# Nanobody variants against a DUF3024 protein

The target is a DUF3024 domain-containing protein from Xanthomonadaceae.

Target sequence: MIDSEELHATLRKALEDTSQVFTGHVQDADAYIAQGKDHLLAHVLDPPVLAVAVPNDHARSCKVTIDRLEGYALANSESYWLLYCPEDRLFWLAWGSDPLNLSLSGFSGTDALEVWLC

Starting nanobody (VHH), numbered sequentially along the chain: QVQLQESGGGLEQPGGSLRLSCATSGVNIEILALGWYRQAPGKQRELVATFKLEGITLYADFVEGRFTISRDNAKNTVYLQMNGLRPEDTAVYYCHAEVIPEDIYEPLEYWGQGTQVTVSS

Backbone model:
């Protein structure tokens, strides 16, 4: 079990490098990044909660190889979730109403903001 | 059933203004994105402006500060105010929504029928 302070520190560290966020053809990329960070930070879970997710049909067709994610939900807005998986050390985008029964969209990465903004 | 209806297109002179409206209905579910795309003849459909995740505003670089997206939640309507119109802005403008239906654990996209904007050269 990873404690809440370590999970929050992991997220804050990841937010120091937003270089994977796509900003090509975007007016005022700095403002877009800032808005995204503000939105994510406003939805951080304190404490983080245990999360379980499985790939949906779309994610499986995109060759996602993980069968089941067991990890932590770090942020949530309605049915929209940012997960962290300690095994692969990636952030994952997931959907659903119950953190123990989420659907993975197949999008993941080391840049938490990239994953959140999709 | 999500439905999107655009209005407000028309013919304008360079430097003119138009305001596009998109009335939305059937969106009693989570909205991930709501905004505007355009497509000129022979070109790919491209983003103009959108709201993402309720509060994040995204504009294409070609907008160059000339267009403003806004919404009126009481009327379930999103607007695109277009100022400083140029002949290059001539296109069909489409309202676009990305939503999450309650019984489907993935986003779905919906498109309006489009409204023509023509800027004389």
């Amino acid at each position: 079990m990873i404690d809440s302070e370590e999970l929050h520190a992991t997220l804050r560290k990841a937010l120091e490098d937003t270089s994977q966020v796509f900003t090509g053809h975007v007016q005022d990329a700095d403002a877009y990044i800032a808005q995204g960070k503000d939105h994510l930070l406003a939805h951080v879970l304190d404490p983080p909660v245990l999360a379980v997710a499985v790939p949906n049909d779309h994610a499986r067709s995109c060759k996602v190889t993980i069968d089941r994610l067991e990890g932590y939900a770090l942020a949530n807005s309605e049915s929209y979730w940012l997960l962290y998986c300690p095994e692969d050390r990636l952030f994952w985008l997931a959907w659903g109403s119950d953190p123990l029964n989420l659907s993975l969209s197949g999008f993941s990465g080391t840049d938490a903001l990239e994953v959140w903004l999709c | 059933q999500v439905q999107l209806q655009e209005s407000g297109g028309g013919l304008e002179q360079p430097g003119g203004s138009l305001r596009l409206s998109c009335a939305t209905s059937g969106v009693n579910i989570e909205i991930l994105a709501l905004g505007w795309y355009r497509q000129a003849p022979g070109k790919q459909r491209e983003l103009v402006a959108t709201f993402k995740l309720e509060g994040i505003t995204l504009y294409a670089d070609f907008v160059e500060g000339r267009f403003t997206i806004s919404r009126d939640n009481a009327k379930n309507t999103v607007y695109l105010q277009m100022n400083g119109l140029r002949p290059e802005d001539t296109a069909v403008y489409y309202c676009h929504a990305e939503v999450i239906p309650e019984d489907i654990y993935e986003p779905l996209e919906y498109w309006g029928q489009g409204t023509q904007v023509t800027v004389s050269s």

All structures and binding effects described here are inferred by computation, and none is measured.

## CDR3 and the target's Trp95 region

For the Y105K variant, predicted affinity declines sharply. Tyr105, in the binder's CDR3, rests against target Gly96, whereas with lysine no reliable binding pose emerges. A flat ring probably covers this exposed backbone better than a flexible, charged chain.

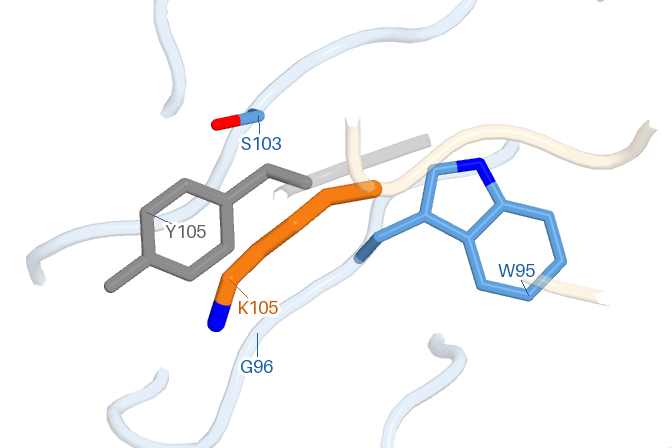
Y105K near target Trp95, Gly96 and Ser103, with the old side chain in gray, the new one in orange and target residues in blue. Throughout, dashed lines are the polar contacts of just the one model drawn; some don't hold up in repeat predictions, and the text doesn't count them.

Upon E98R, the complex is predicted to form far less readily. Glu98, in CDR3, has no lasting contact with the target, yet the variant cannot be placed with confidence. The contacts do not explain this, though charge reversal might disturb the loop.

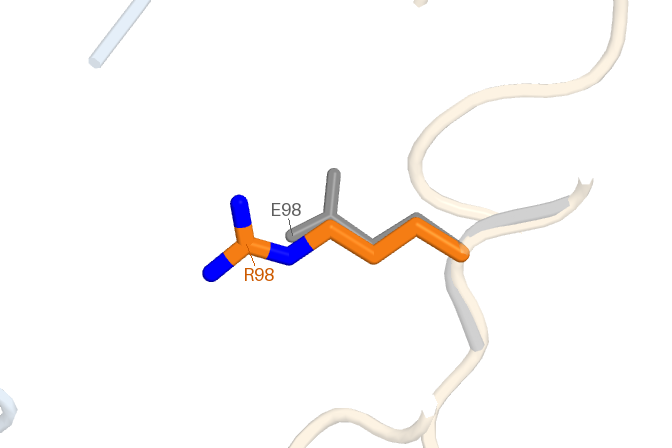
E98R overlaid on the earlier pose, with no target residue close enough to draw.

Affinity following P107E is predicted to decrease steeply. Pro107, also in CDR3, lies against target Trp95, and glutamate leaves the pose uncertain. Proline may both stiffen the loop and offer a nonpolar face to the indole ring. The starting design remains the running best.

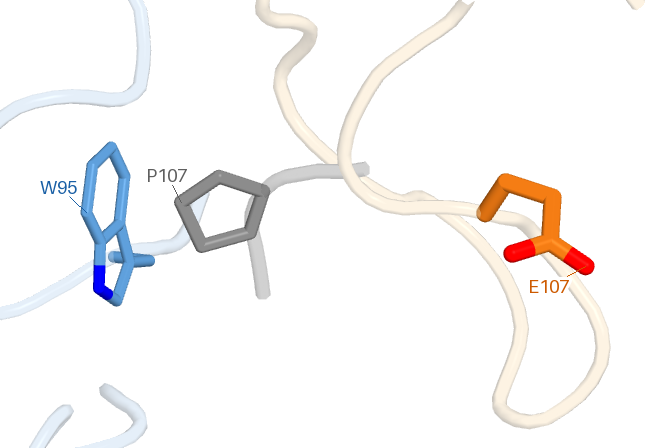
P107E overlaid on the earlier pose, beside target Trp95.

## The CDR2 face and the neighbouring CDR3

G55T yields a much tighter predicted binder than the running best and is carried forward. In CDR2, Gly55 only grazes target Gln35, and threonine adds a light touch on His39 of the same helix. Such slight contact hardly explains the gain; replacing a flexible glycine may steady the loop.

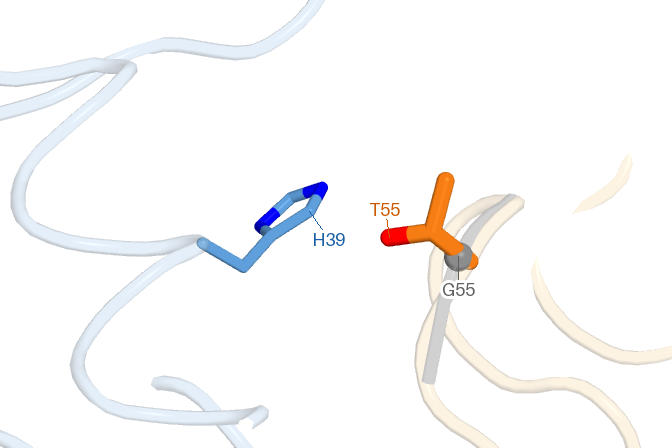
G55T beside target His39.

Repeated on the Thr55 background, E98R pushes predicted binding far downward. Binder Glu98 still has no persistent target partner, and arginine again gives no dependable pose.

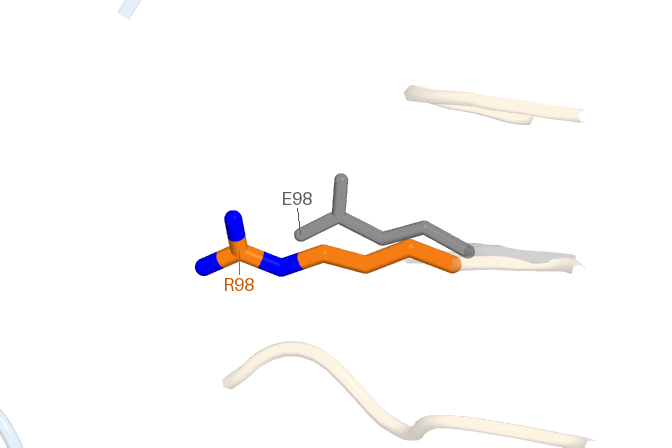
E98R overlaid on the Thr55 design's pose, with no target residue within drawing range.

For the I56D variant, computed affinity falls sharply. Ile56 of CDR2 nestles against Tyr32, Gln35 and His39 along the target helix, while the aspartate variant finds no convincing pose. Putting a short, charged group in this snug site probably sacrifices packing and carries a desolvation cost.

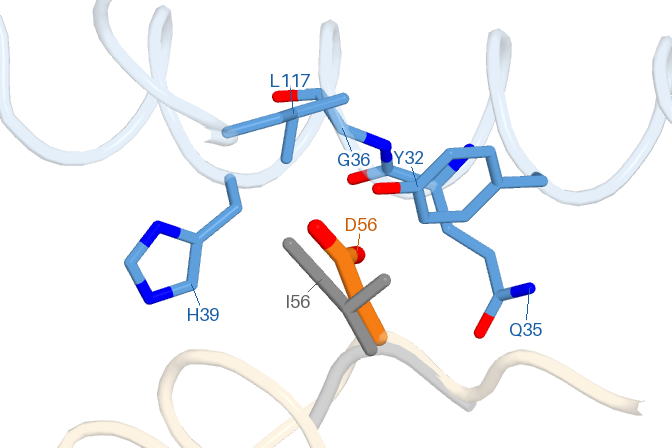
I56D overlaid on the earlier pose, among target Tyr32, Gln35, Gly36, His39 and Leu117.

Upon L53R, the modelled complex forms less readily. Leu53 of CDR2 sits against target His39, Tyr80 and Trp116, and its backbone hydrogen-bonds to His39. Arginine keeps that bond and adds hydrogen bonds to Tyr80 and the backbone of Trp116 and Cys118, but loses the packing against Trp116. The new bonds apparently do not pay for fitting a long, charged chain among aromatic rings.

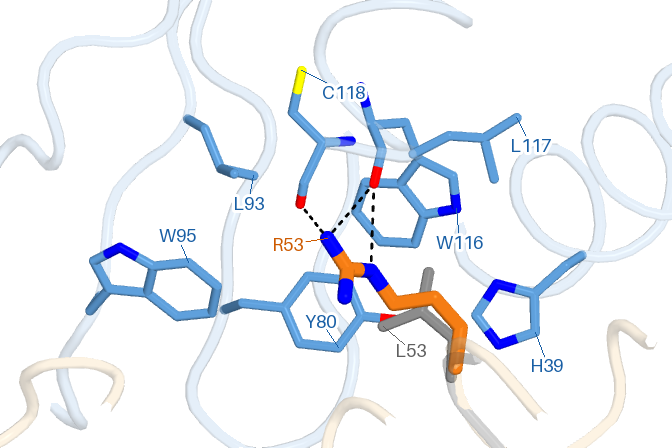
L53R among target His39, Tyr80, Trp116 and Cys118.

Predicted affinity following T57I is maintained, and the running best keeps threonine. Thr57 of CDR2 hydrogen-bonds to target Gln35 through both backbone and side chain. Isoleucine retains only the backbone bond, while binder Glu106 gains contact with target Trp95. The hydroxyl therefore seems dispensable.

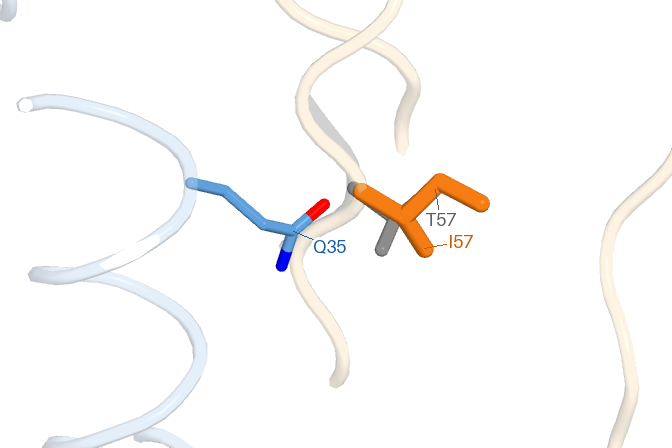
T57I beside target Gln35.

T55R gives a looser predicted binder than the running best. Arginine presses against target His39, which threonine only brushes, and the backbone of binder Tyr105 gains a hydrogen bond to target Trp95. More contact does not help here, perhaps because a long cationic chain suits this CDR2 position less than a small, neutral one.

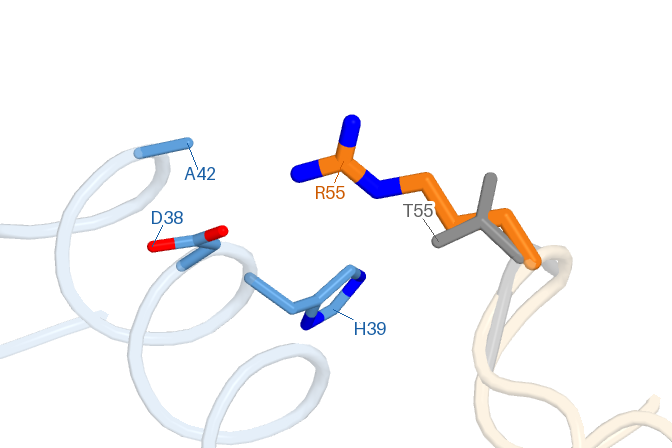
T55R near target Asp38, His39 and Ala42.

## The loops around the target's Tyr80 and Trp95

E106F leaves predicted binding essentially where it is and is not retained. Glu106 of CDR3 skims target Asn56 and Trp95, whereas phenylalanine settles against Asn56 and His58. Binder Ile100 meanwhile loses contact with target Ser79, so gains and losses may cancel.

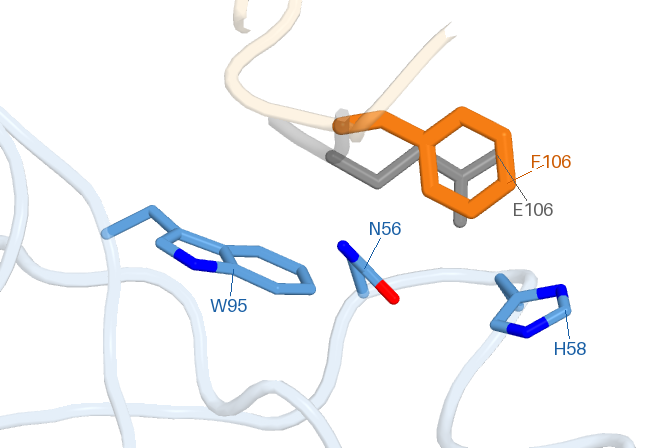
E106F near target Asn56, His58 and Trp95.

For the E30V variant, expected affinity declines. Glu30 of CDR1 lies against target Glu78 and Ser79, hydrogen-bonding to the side chain and backbone of Ser79. Valine removes the like-charge pairing with Glu78 but scarcely reaches Ser79. Binder Ile100 and Pro107 also lose contact with target Ser79 and Trp95, respectively, although binder Glu106 gains target His58. The hydrogen bonds seem worth more than relief from repulsion.

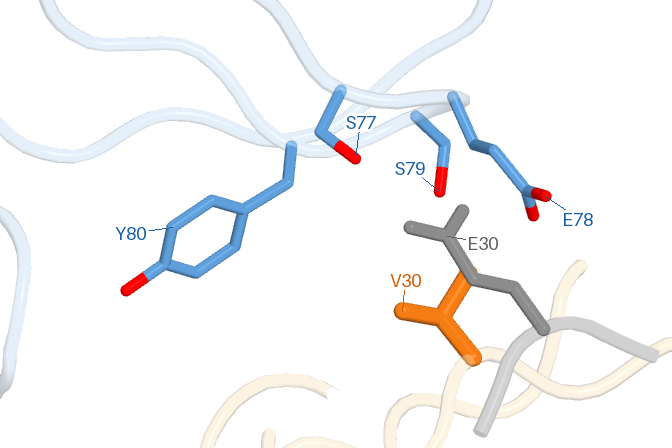
E30V beside target Ser77, Glu78, Ser79 and Tyr80.

Upon L53F, the complex is expected to form less readily. Phenylalanine still meets target His39, Tyr80 and Trp116, but its backbone hydrogen bond to His39 is lost, as is the side-chain bond from binder Thr57 to target Gln35. The bulkier ring may nudge CDR2 away from the helix.

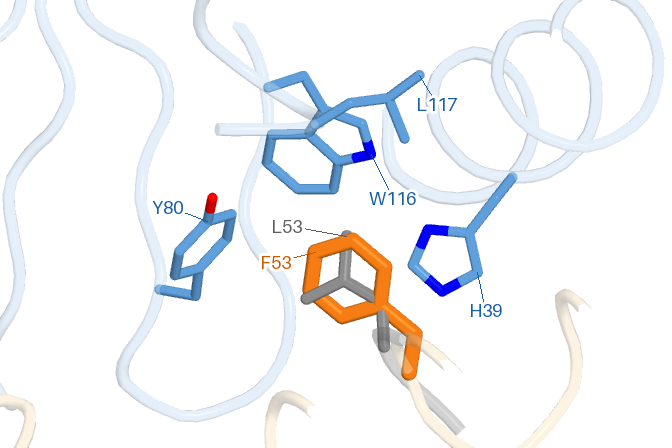
L53F among target His39, Tyr80, Trp116 and Leu117.

Computed affinity following L32I increases, and this variant becomes the running best. At this CDR1 position, leucine and isoleucine both lean on target Tyr80, so the contacts do not explain the gain. Branching nearer the backbone may improve the fit or restrain the loop.

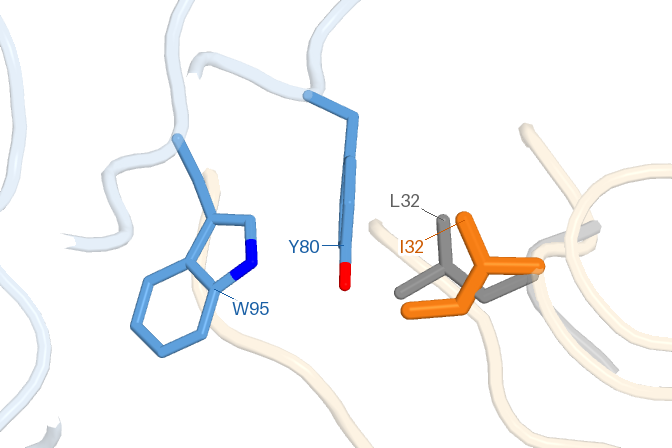
L32I beside target Tyr80 and Trp95.

E98R, now tested with Thr55 and Ile32 in place, produces a far looser predicted binder. The pose is again unresolved, although binder Glu98 makes no stable target contact. The same result on each background suggests an indirect role for the glutamate or an intolerance of arginine.

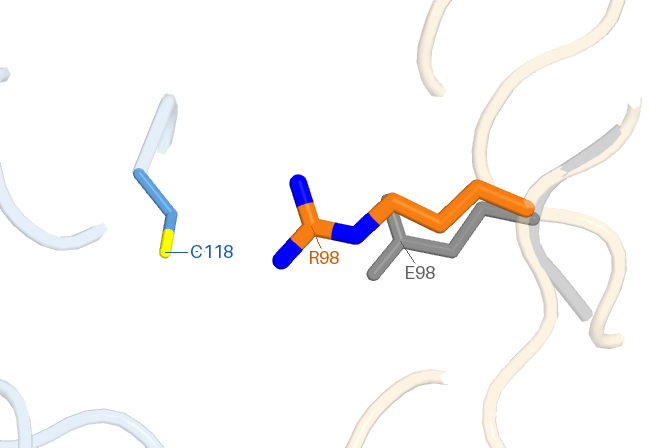
E98R overlaid on the earlier pose, near target Cys118.

L53W drives predicted binding steeply downward. Leucine fits among target His39, Tyr80 and Trp116, but tryptophan yields no trustworthy pose. Together with arginine and phenylalanine, this suggests a site with little room for anything larger than leucine.

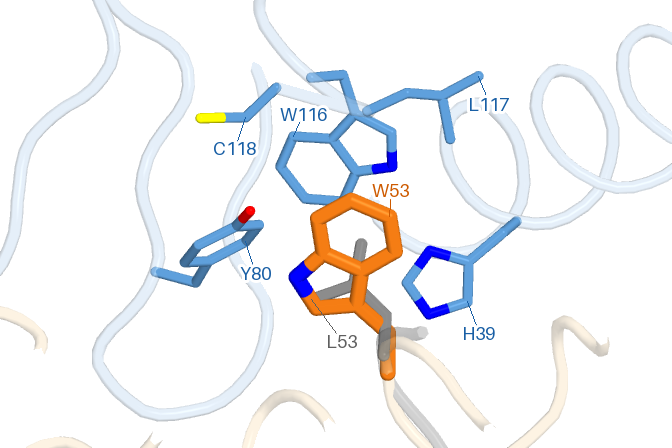
L53W among target His39, Tyr80, Trp116, Leu117 and Cys118.

For the L108Y variant, predicted affinity holds steady, and leucine stays. Leu108 of CDR3 has no regular target contact, while tyrosine hydrogen-bonds to target Asn56 and lies against His58 and Trp95. Binder Pro101 also reaches Trp95, but binder Tyr105 lets go of target Ser79, Gly96 and Ser97. The loop appears to trade one patch for another.

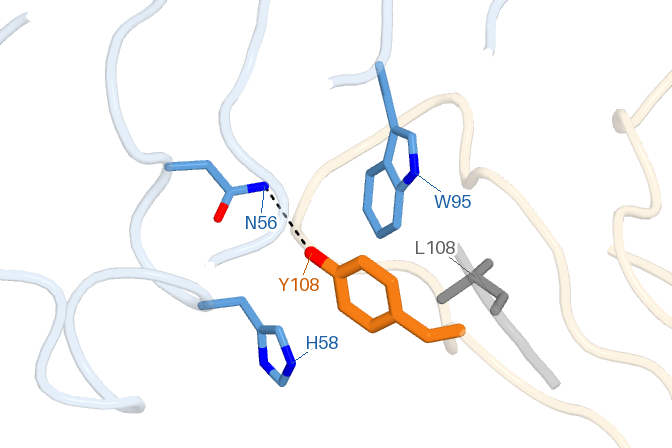
L108Y near target Asn56, His58 and Trp95.

## The helix-facing turn and the base of CDR3

Upon T55S, the modelled complex forms about as readily, and threonine is kept. Serine makes the same faint contacts with target Gln35 and His39, and binder Glu54 is no longer close to the like-charged target Glu78. Threonine's methyl group thus seems unnecessary for the advantage over glycine.

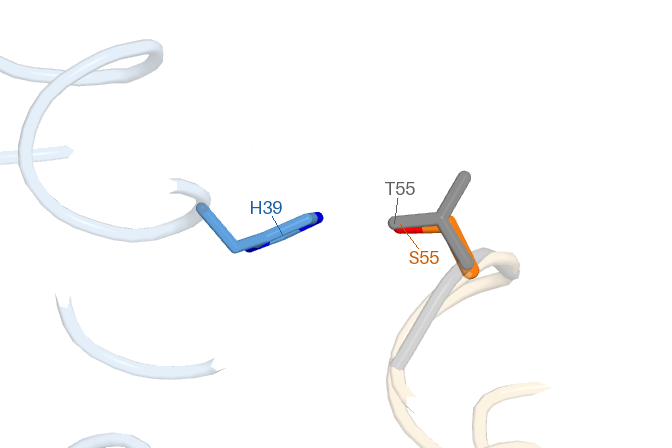
T55S beside target His39.

Predicted affinity following E109D is maintained, and the mutation is not carried forward. Neither acid at this CDR3 position engages the target consistently, although binder Lys52 gains packing against target Tyr32. Shortening a side chain outside the interface while keeping its charge appears to matter little.

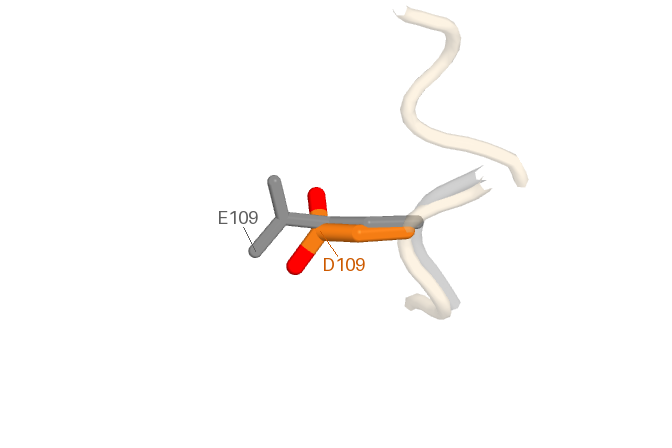
E109D, with no target residue near enough to show.

I56L gives a far looser predicted binder than the running best. Ile56 fits against target Tyr32, Gln35, Gly36 and His39, whereas leucine keeps only His39 and the pose shifts. CDR1 makes new contacts with target Tyr80, Trp95 and Cys118, but binder Glu30 leaves target Glu78 and loses its hydrogen bond to the Ser79 backbone. Since both aspartate and leucine fare poorly, this site probably needs isoleucine's shape as well as its hydrophobicity.

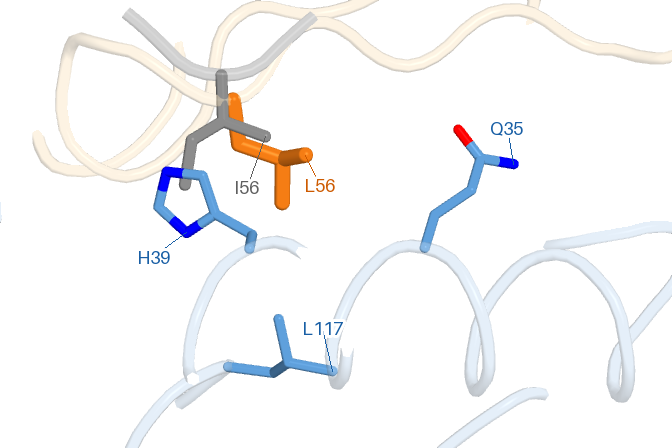
I56L near target Gln35, His39 and Leu117, with the old binder overlaid on the new pose.

## The overall interface

The best design carries G55T and L32I. It has a confidently modelled interface and is predicted to bind far better than the starting nanobody.

Final sequence: QVQLQESGGGLEQPGGSLRLSCATSGVNIEIIALGWYRQAPGKQRELVATFKLETITLYADFVEGRFTISRDNAKNTVYLQMNGLRPEDTAVYYCHAEVIPEDIYEPLEYWGQGTQVTVSS

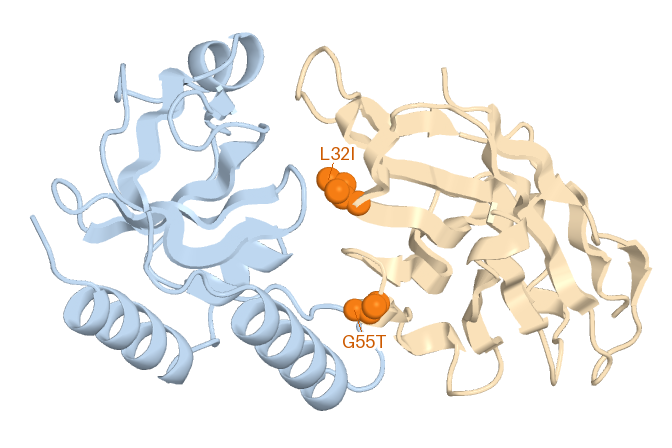
The final complex, with the target in pale blue, the binder in pale orange and the side chains that differ from the start as orange spheres.

The predictions favor a closely fitted CDR2, with Leu53 among target His39, Tyr80 and Trp116, Ile56 along the helix from Tyr32 to His39, and a small threonine or serine at binder position 55. In CDR1, they favor Ile32 against target Tyr80 and Glu30 hydrogen-bonded to target Ser79. In CDR3, they favor the rings of Tyr105 and Pro107 over target Gly96 and Trp95, with Glu98 retained. Binder Lys52, Leu58, Tyr59, Asp61, Glu64 and Gly65 also engage the target, largely at its His25–Gln27 loop and Tyr32, but remain untested, as does Ile100 against Trp95.

Binder positions 57, 106, 108 and 109 tolerate the substitutions tried, without predicted gain. The predictions argue against larger residues at 53, glycine or arginine at 55, aspartate or leucine at 56, valine at 30, arginine at 98, and charged replacements at 105 and 107. Overall, they favor small adjustments of shape over added bulk or charge.